# Tuning a minibinder against an integrase arm-type DNA-binding domain

## The starting design

The starting design was a helical minibinder of 82 residues, set against an integrase arm-type DNA-binding domain-containing protein from Escherichia coli.

Target sequence: MSITRRLLTTAAVQKAKPADKDYDLPDGHGLTLSVRTSGKKIWRFRYQRPNSTARTNITLGYYPAVTLAAARTVHDEYLGLLAQGVNPKKLEQEAAEQEKKAIDSLFINV

Starting binder: MEELIKFLEKVKKKFGLPEIQFEYMKAMGIEAVKLSEEEIKMRGDDLKDFLRDASEKDKKEVAEIFVDIVMKLKKELEKENN

Backbone model:
Amino acid sequence: MSITRRLLTTAAVQKAKPADKDYDLPDGHGLTLSVRTSGKKIWRFRYQRPNSTARTNITLGYYPAVTLAAARTVHDEYLGLLAQGVNPKKLEQEAAEQEKKAIDSLFINV
Amino acid sequence: MEELIKFLEKVKKKFGLPEIQFEYMKAMGIEAVKLSEEEIKMRGDDLKDFLRDASEKDKKEVAEIFVDIVMKLKKELEKENN
Repeated sequence: MSITRRLLTTAAVQKAKPADKDYDLPDGHGLTLSVRTSGKKIWRFRYQRPNSTARTNITLGYYPAVTLAAARTVHDEYLGLLAQGVNPKKLEQEAAEQEKKAIDSLFINV
Repeated sequence: MEELIKFLEKVKKKFGLPEIQFEYMKAMGIEAVKLSEEEIKMRGDDLKDFLRDASEKDKKEVAEIFVDIVMKLKKELEKENN
């Protein structure tokens, strides 16, 4: 299923200013530009976890290092993973957790 | 158009949206009147993503009301142009 439309423009991303609290500007299908009070602009993807009603989110990167076009590319990739039943956030968290356990085990068992 | 704007102002107040976010949301809503009925429904879904702290029930209700208002405005404008 293709994304039918995108809401953000490069101008809107560039001109978004910080406010008194964090806020989101959606691009569509769960991709958002999260504008922090500090002025940081963070690409986030909010989605429903596979086999669950629970929603979660994942950070795709930071503007301007990650452009609107780049964020959209990663977003499309993650939509593909979700169509296959793969949760990108859980997969990354599990890999990091296994690596941490292996490291901690070396310190404890040595 | 006035009904749409008043509704969006109620949403801004209820959920405490910053002015800059509200202006973006309002622009999206105004532009939606020119879209197809199918696209208007999708903009209703997109509206939910402005409301990060709202319950899923509230998001659904806001989206449904938005779509209803925009559909009415679209039909009124098409009637005037014919």

All the structures and binding outcomes here were computed, and none was measured.

Binder G16 and P18, in the loop before helix 2, lay by the target's K21 loop. From helix 2, I20, Q21, Y24 and M28 covered a patch including target L7, L8, Y23 and L25. Helix 3 placed M42, R43 and D46 around target R5, and D49 and F50 against target P26. Just beyond it, binder R52 formed a salt bridge with target D24 and a hydrogen bond with target S34.

Each round mutated the best design so far, called the parent, and was compared with it.

## Round 1: Q21->I and E56->D

This pair was predicted to impair binding severely. Binder Q21 had rested against target Y23 and L25 and hydrogen-bonded to the backbone of target D24, which an isoleucine side chain cannot do. Binder E56, in helix 4, had no lasting contact. The variant could not be placed reliably, so the lost bond was only a plausible cause.

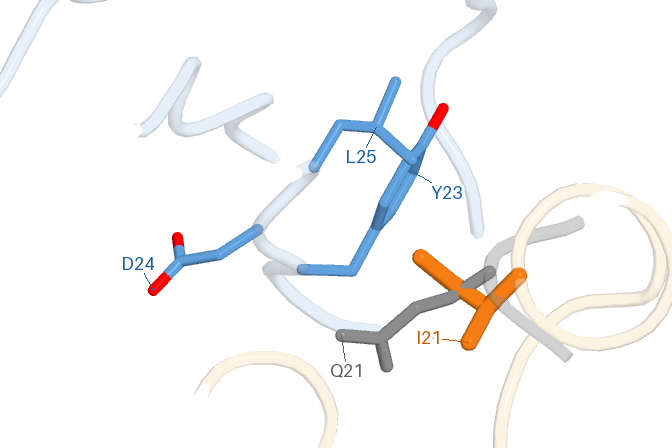
Q21->I beside target Y23, D24 and L25, with the old side chain gray, the new one orange and target residues blue. Each close-up shows one of several predicted models, with close polar atoms joined by dashes; the description keeps to bonds found in a majority of the models.

## Round 2: I20->L and K34->G

The variant ranked worse. Binder I20 had touched target A16, K17 and Y23, whereas leucine, branching farther from the backbone, kept only A16. Binder position 34 stayed off the target, but glycine may have loosened helix 2, so either mutation could have been responsible.

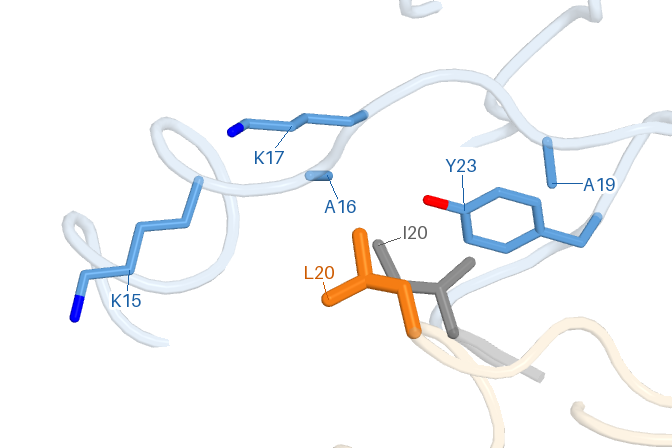
I20->L near target K15, A16, K17, A19 and Y23.

## Round 3: E39->L and E56->I

By the model, this design was far less likely to bind. Binder E39, in helix 3, had only grazed target R5, and E56 had no regular partner. Swapping two acids for hydrophobic residues may have reduced attraction to this basic target, but no dependable pose emerged to show it.

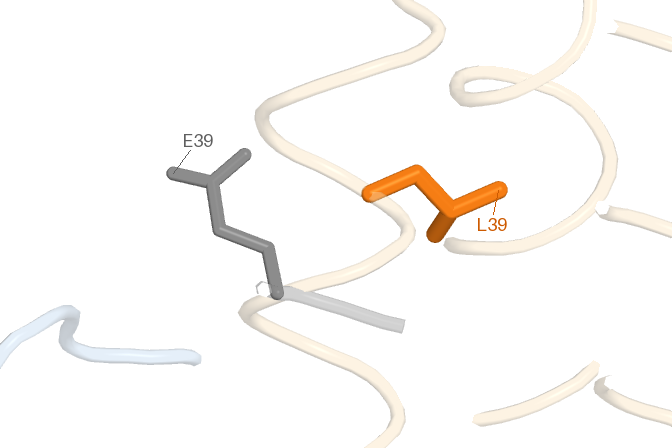
E39->L laid onto the parent's pose, with no target residue close enough to draw.

## Round 4: G16->F and Q21->R

The result was expected to be a much weaker binder, and its placement was uncertain. Binder G16 had made a backbone hydrogen bond to target K21, in a loop that phenylalanine might crowd. Arginine put a longer, charged side chain where binder Q21 had bonded to the target strand. The two effects could not be separated.

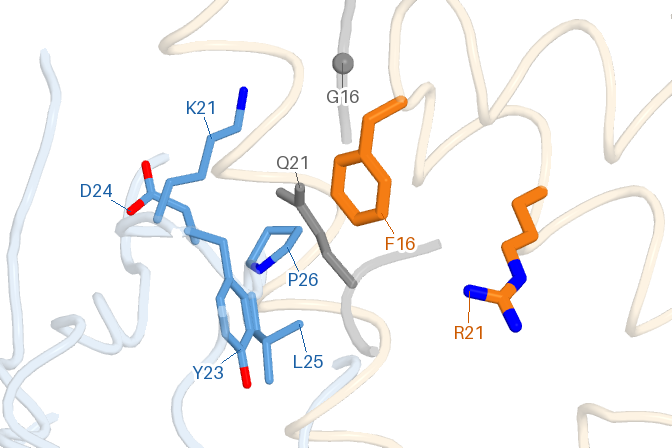
Q21->R and G16->F laid onto the parent's pose, near target K21, Y23, D24, L25 and P26.

## Round 5: P18->M and E56->S

These mutations were predicted to be very harmful. Binder P18 had nestled against target A19, K21 and Y23, and flexible methionine may have cost the loop its shape. The model found no convincing arrangement. Binder E56 had now changed in three sharply worse variants, never alone, so it remained a suspect despite lacking contacts.

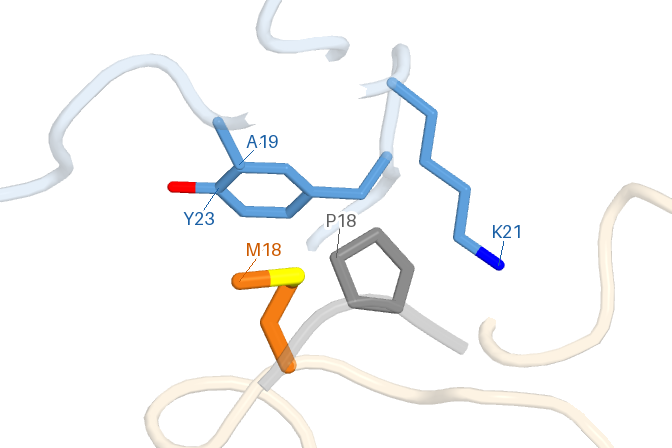
P18->M beside target A19, K21 and Y23.

## Round 6: R43->Y

This single mutation ranked far worse. Binder R43, in helix 3, had lain along target R5 and L7 despite sharing the charge of R5. Tyrosine removed that repulsion, yet left no trustworthy pose, suggesting that the fit of arginine's long, flexible chain outweighed its charge.

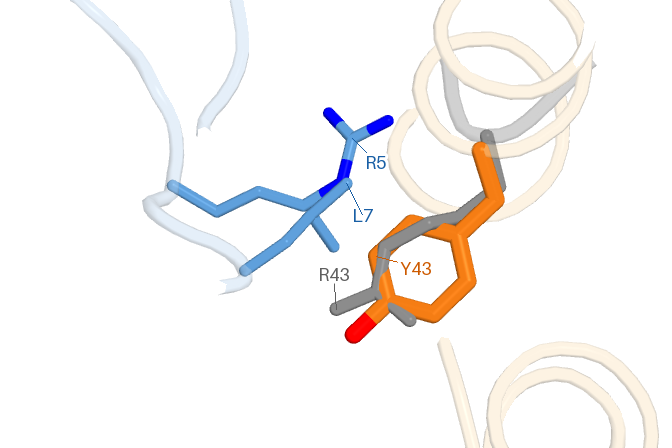
R43->Y laid onto the parent's pose, near target R5 and L7.

## Round 7: R43->E

Reversing the charge was predicted to impair binding. Glutamate might have paired with target R5, but it left R5 and L7 and merely brushed target H29. The binder shifted, gaining contacts with target L25 and P26 while losing those of its G16 and P18 with target K21. As with tyrosine, arginine's packing seemed hard to replace.

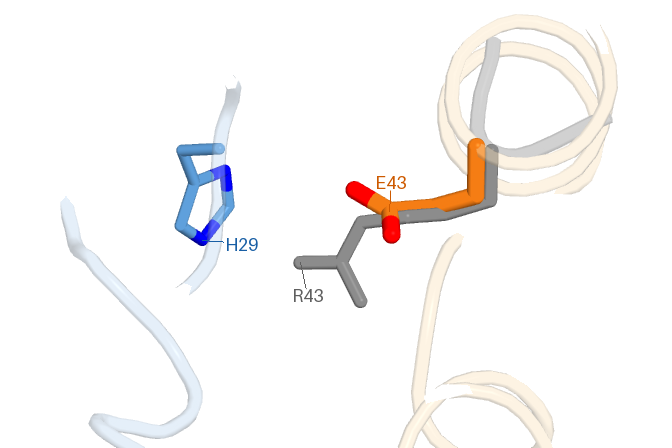
R43->E near target H29, with the parent laid onto the new pose.

## Round 8: G16->A and E39->D

The pair was predicted to improve binding and was carried forward. Binder A16 kept the backbone hydrogen bond to target K21, while the shorter D39 grazed target T4 instead of R5. Binder D49 gained a salt bridge with target R46, although binder M42 lost its backbone hydrogen bond to target R5 and binder D46 its salt bridge there. This mixed exchange did not clearly explain the gain or assign it to either mutation.

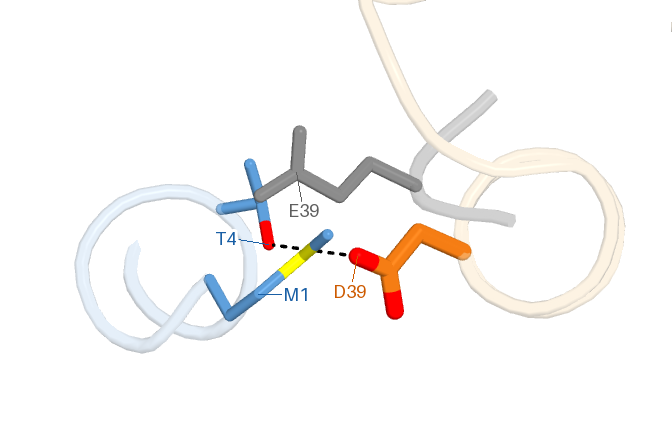
E39->D near target M1 and T4.

## Round 9: L35->F

The variant was less likely to bind, by the model. Binder L35, in the loop between helices 2 and 3, had lightly touched target T4, and phenylalanine found no stable partner. Binder Y24 gained target A12 but lost a hydrogen bond to the target P26 backbone, and the new salt bridge to target R46 disappeared. The ring may have disturbed the interface indirectly.

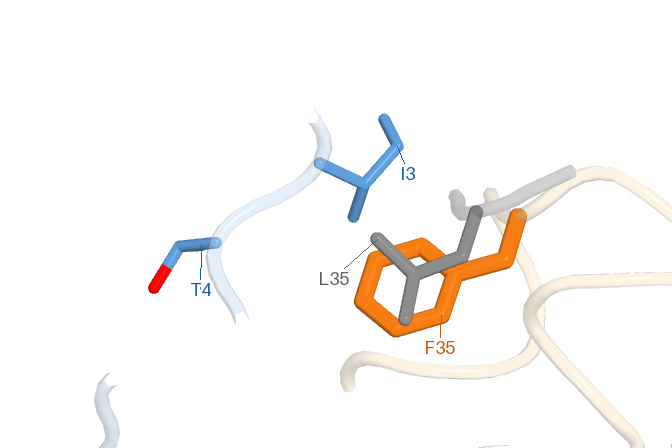
L35->F near target I3 and T4.

## Round 10: F50->M

This design was expected to be a stronger binder and became the parent. Methionine, in helix 3, kept phenylalanine's contact with target P26. Binder D46 now reached P26 as D49 left it, and binder Y24 gave up its packing and hydrogen bond with target L7. A flexible, unbranched side chain may have let the helix settle better around the proline.

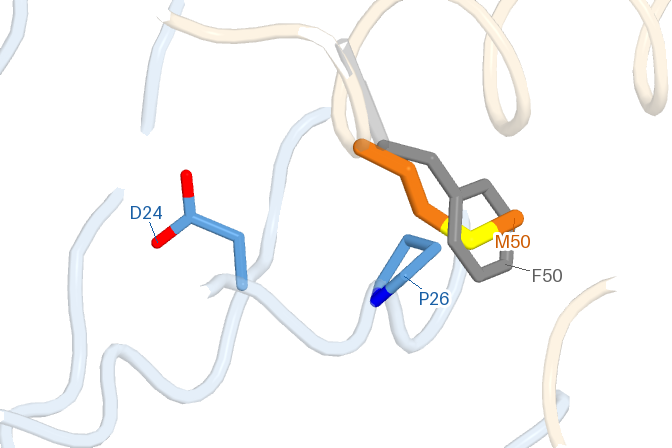
F50->M beside target D24 and P26.

## Round 11: L35->F

On the new parent, this mutation ranked worse. Neither leucine nor phenylalanine held a contact with the target, so the interface offered no explanation.

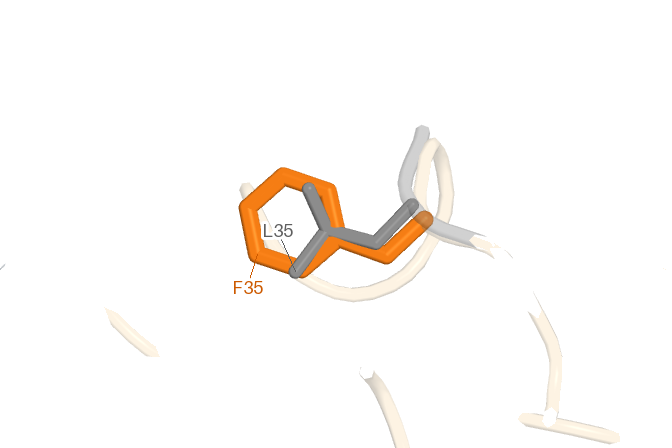
L35->F, with no target residue close enough to draw.

## Round 12: L35->F and D49->I

Together these were predicted to be harmless, but gave no gain and were not kept. Binder F35 now reached target R5, and I49 touched target T32 as aspartate had. Binder R52 traded its hydrogen bond with target S34 for contact with target D22. Since L35->F alone had ranked worse on this parent, isoleucine may have compensated, perhaps by suiting the threonine's methyl group.

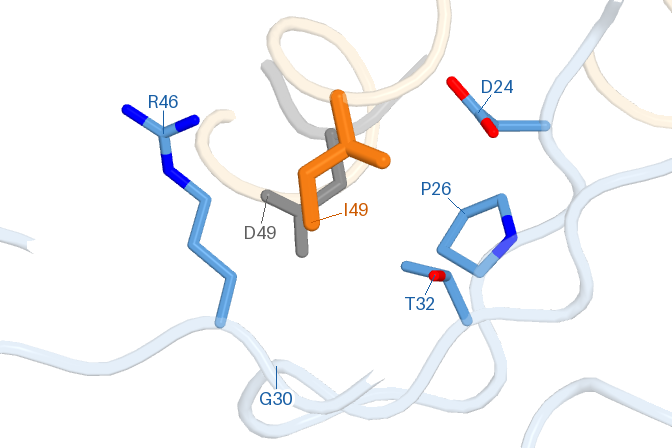
D49->I among target D24, P26, G30, T32 and R46.

## Round 13: I20->P

The variant ranked about level with the parent, which stayed. Proline kept the contact with target Y23 and exchanged target A16 for A19. Helices often accept proline near their start, as here. The leucine of round 2 had lost Y23, hinting that this was the contact that mattered.

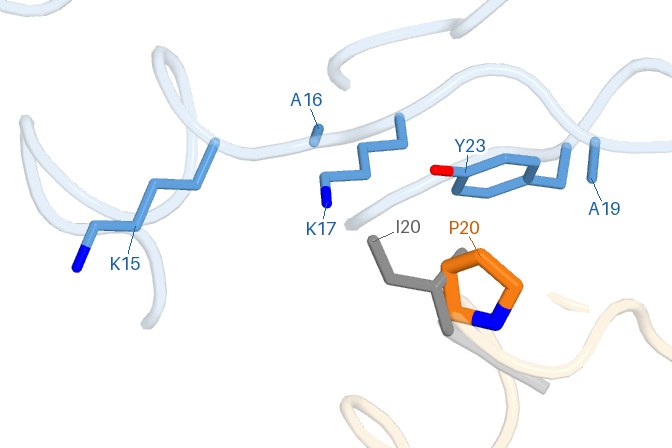
I20->P near target K15, A16, K17, A19 and Y23.

## Round 14: D46->F

This mutation was predicted to be harmful. Binder D46, in helix 3, had fitted against target L7 and P26, while phenylalanine kept L7 but touched G28 in place of P26. Although those neighbors were nonpolar, the site may have favored a small side chain, or a negative charge near target R5.

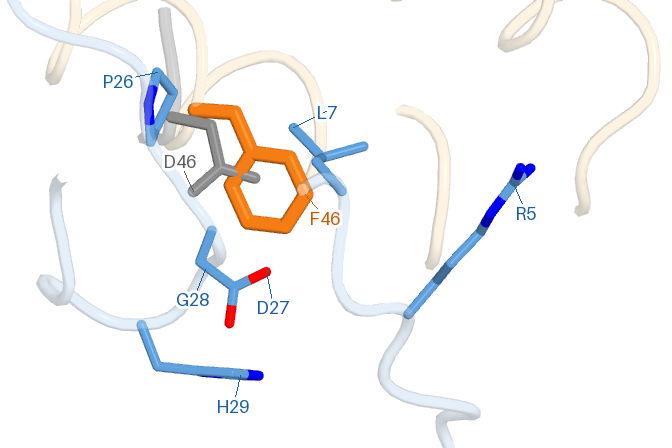
D46->F among target R5, L7, P26, D27, G28 and H29.

## Round 15: A16->G

Restoring glycine left predicted binding essentially unchanged, and alanine was retained. The backbone hydrogen bond to target K21 faded to a glancing contact. That suggested E39->D had supplied more of the gain in round 8, although the parent had since acquired M50.

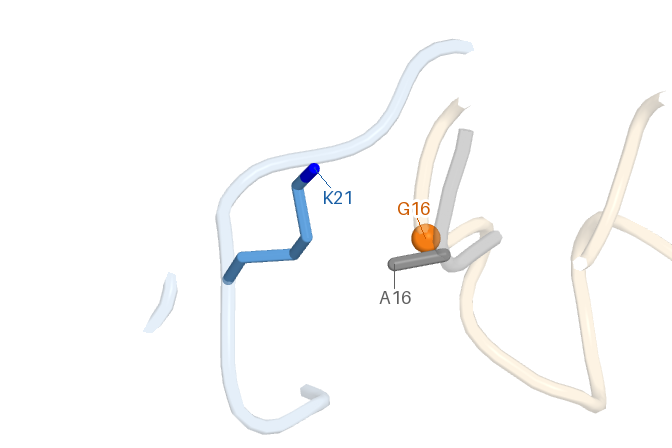
A16->G beside target K21.

## Round 16: L17->F and E38->K

The model made this variant less likely to bind. Neither binder position, 17 in the loop or 38 in helix 3, held a target contact before or after. However, binder F15 lost a backbone hydrogen bond to target K21, and binder I20 left target A16. The ring may have nudged the loop, or the lysine may have been unwelcome near target R5.

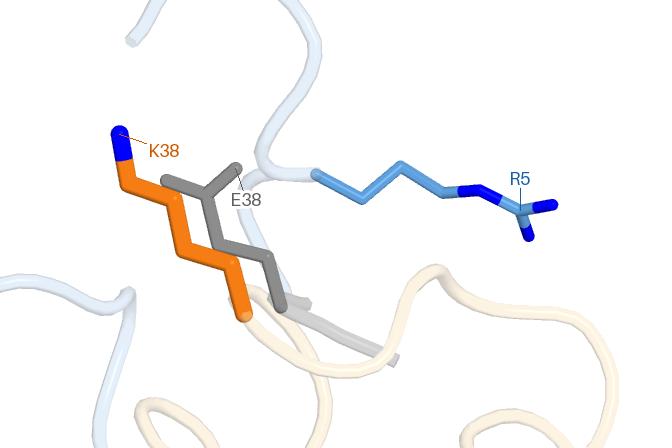
E38->K near target R5.

## Round 17: D46->L

Leucine was predicted to impair binding greatly. It kept target P26 but lost L7, and the effects spread. Binder R43 also left L7, binder D49 left target T32, and binder A16 lost its bond to target K21, while binder R52 gained target D22. As with phenylalanine, a larger, uncharged residue seemed a poor substitute for aspartate.

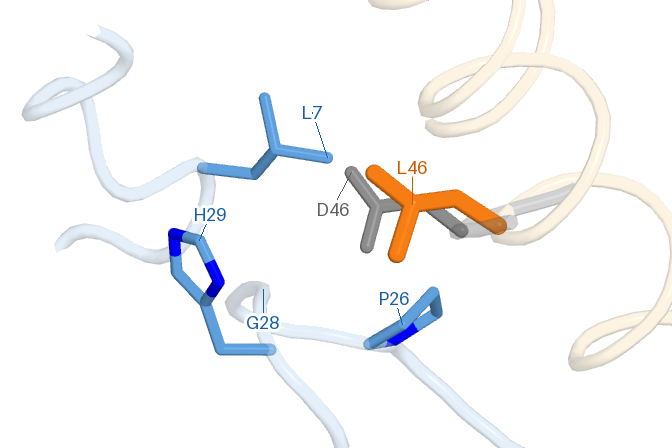
D46->L near target L7, P26, G28 and H29.

## Round 18: L17->I

This mutation was predicted to be neutral and was not adopted. Like leucine, isoleucine stayed clear of the target. Binder A16 lost its hydrogen bond to target K21, again suggesting that this bond was dispensable.

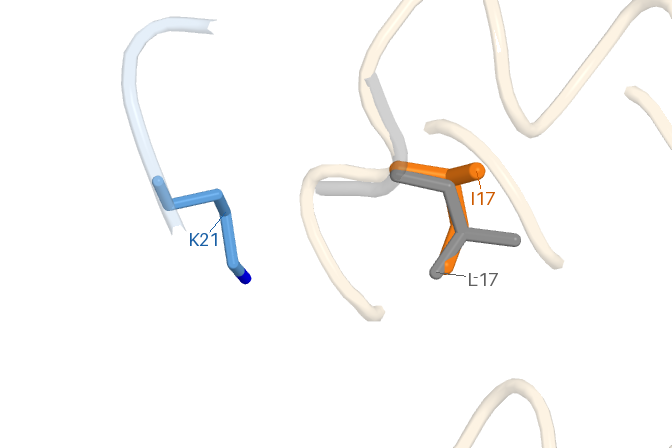
L17->I near target K21.

## The final design

The best design was that of round 10, carrying G16->A, E39->D and F50->M. It ranked far better than the start, with a confidently predicted interface.

Final binder: MEELIKFLEKVKKKFALPEIQFEYMKAMGIEAVKLSEEDIKMRGDDLKDMLRDASEKDKKEVAEIFVDIVMKLKKELEKENN

In its model, binder D39 formed a salt bridge with target R5, binder R43 hydrogen-bonded to the R5 backbone, and binder M42 touched target R5 and H29. Binder Y24 covered target L8, L25 and P26 and bonded to the P26 backbone.

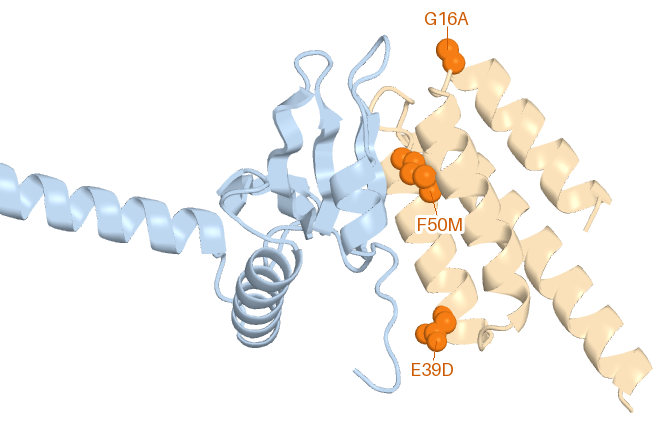
The final complex, with the target pale blue, the binder pale orange and the side chains that differ from the start as orange spheres.

## What this target wants

The predictions favored a close fit around target R5, L7 and P26: a long arginine at binder position 43, a small aspartate at 46, flexible methionine at 50 and, probably, aspartate at 39. Along the target's Y23 to P26 strand, they favored keeping binder P18 and the hydrogen-bonding Q21, though both were tested only in paired mutations. Binder Y24, M28, M42 and R52 supplied aromatic, nonpolar and charged contacts but were never varied.

There was latitude for glycine or alanine at binder position 16, leucine or isoleucine at 17, and isoleucine or proline at 20. The predictions argued against bulky hydrophobic residues at 46, tyrosine or glutamate at 43, and phenylalanine at 35 on its own, and they gave reason for caution about replacing binder E56.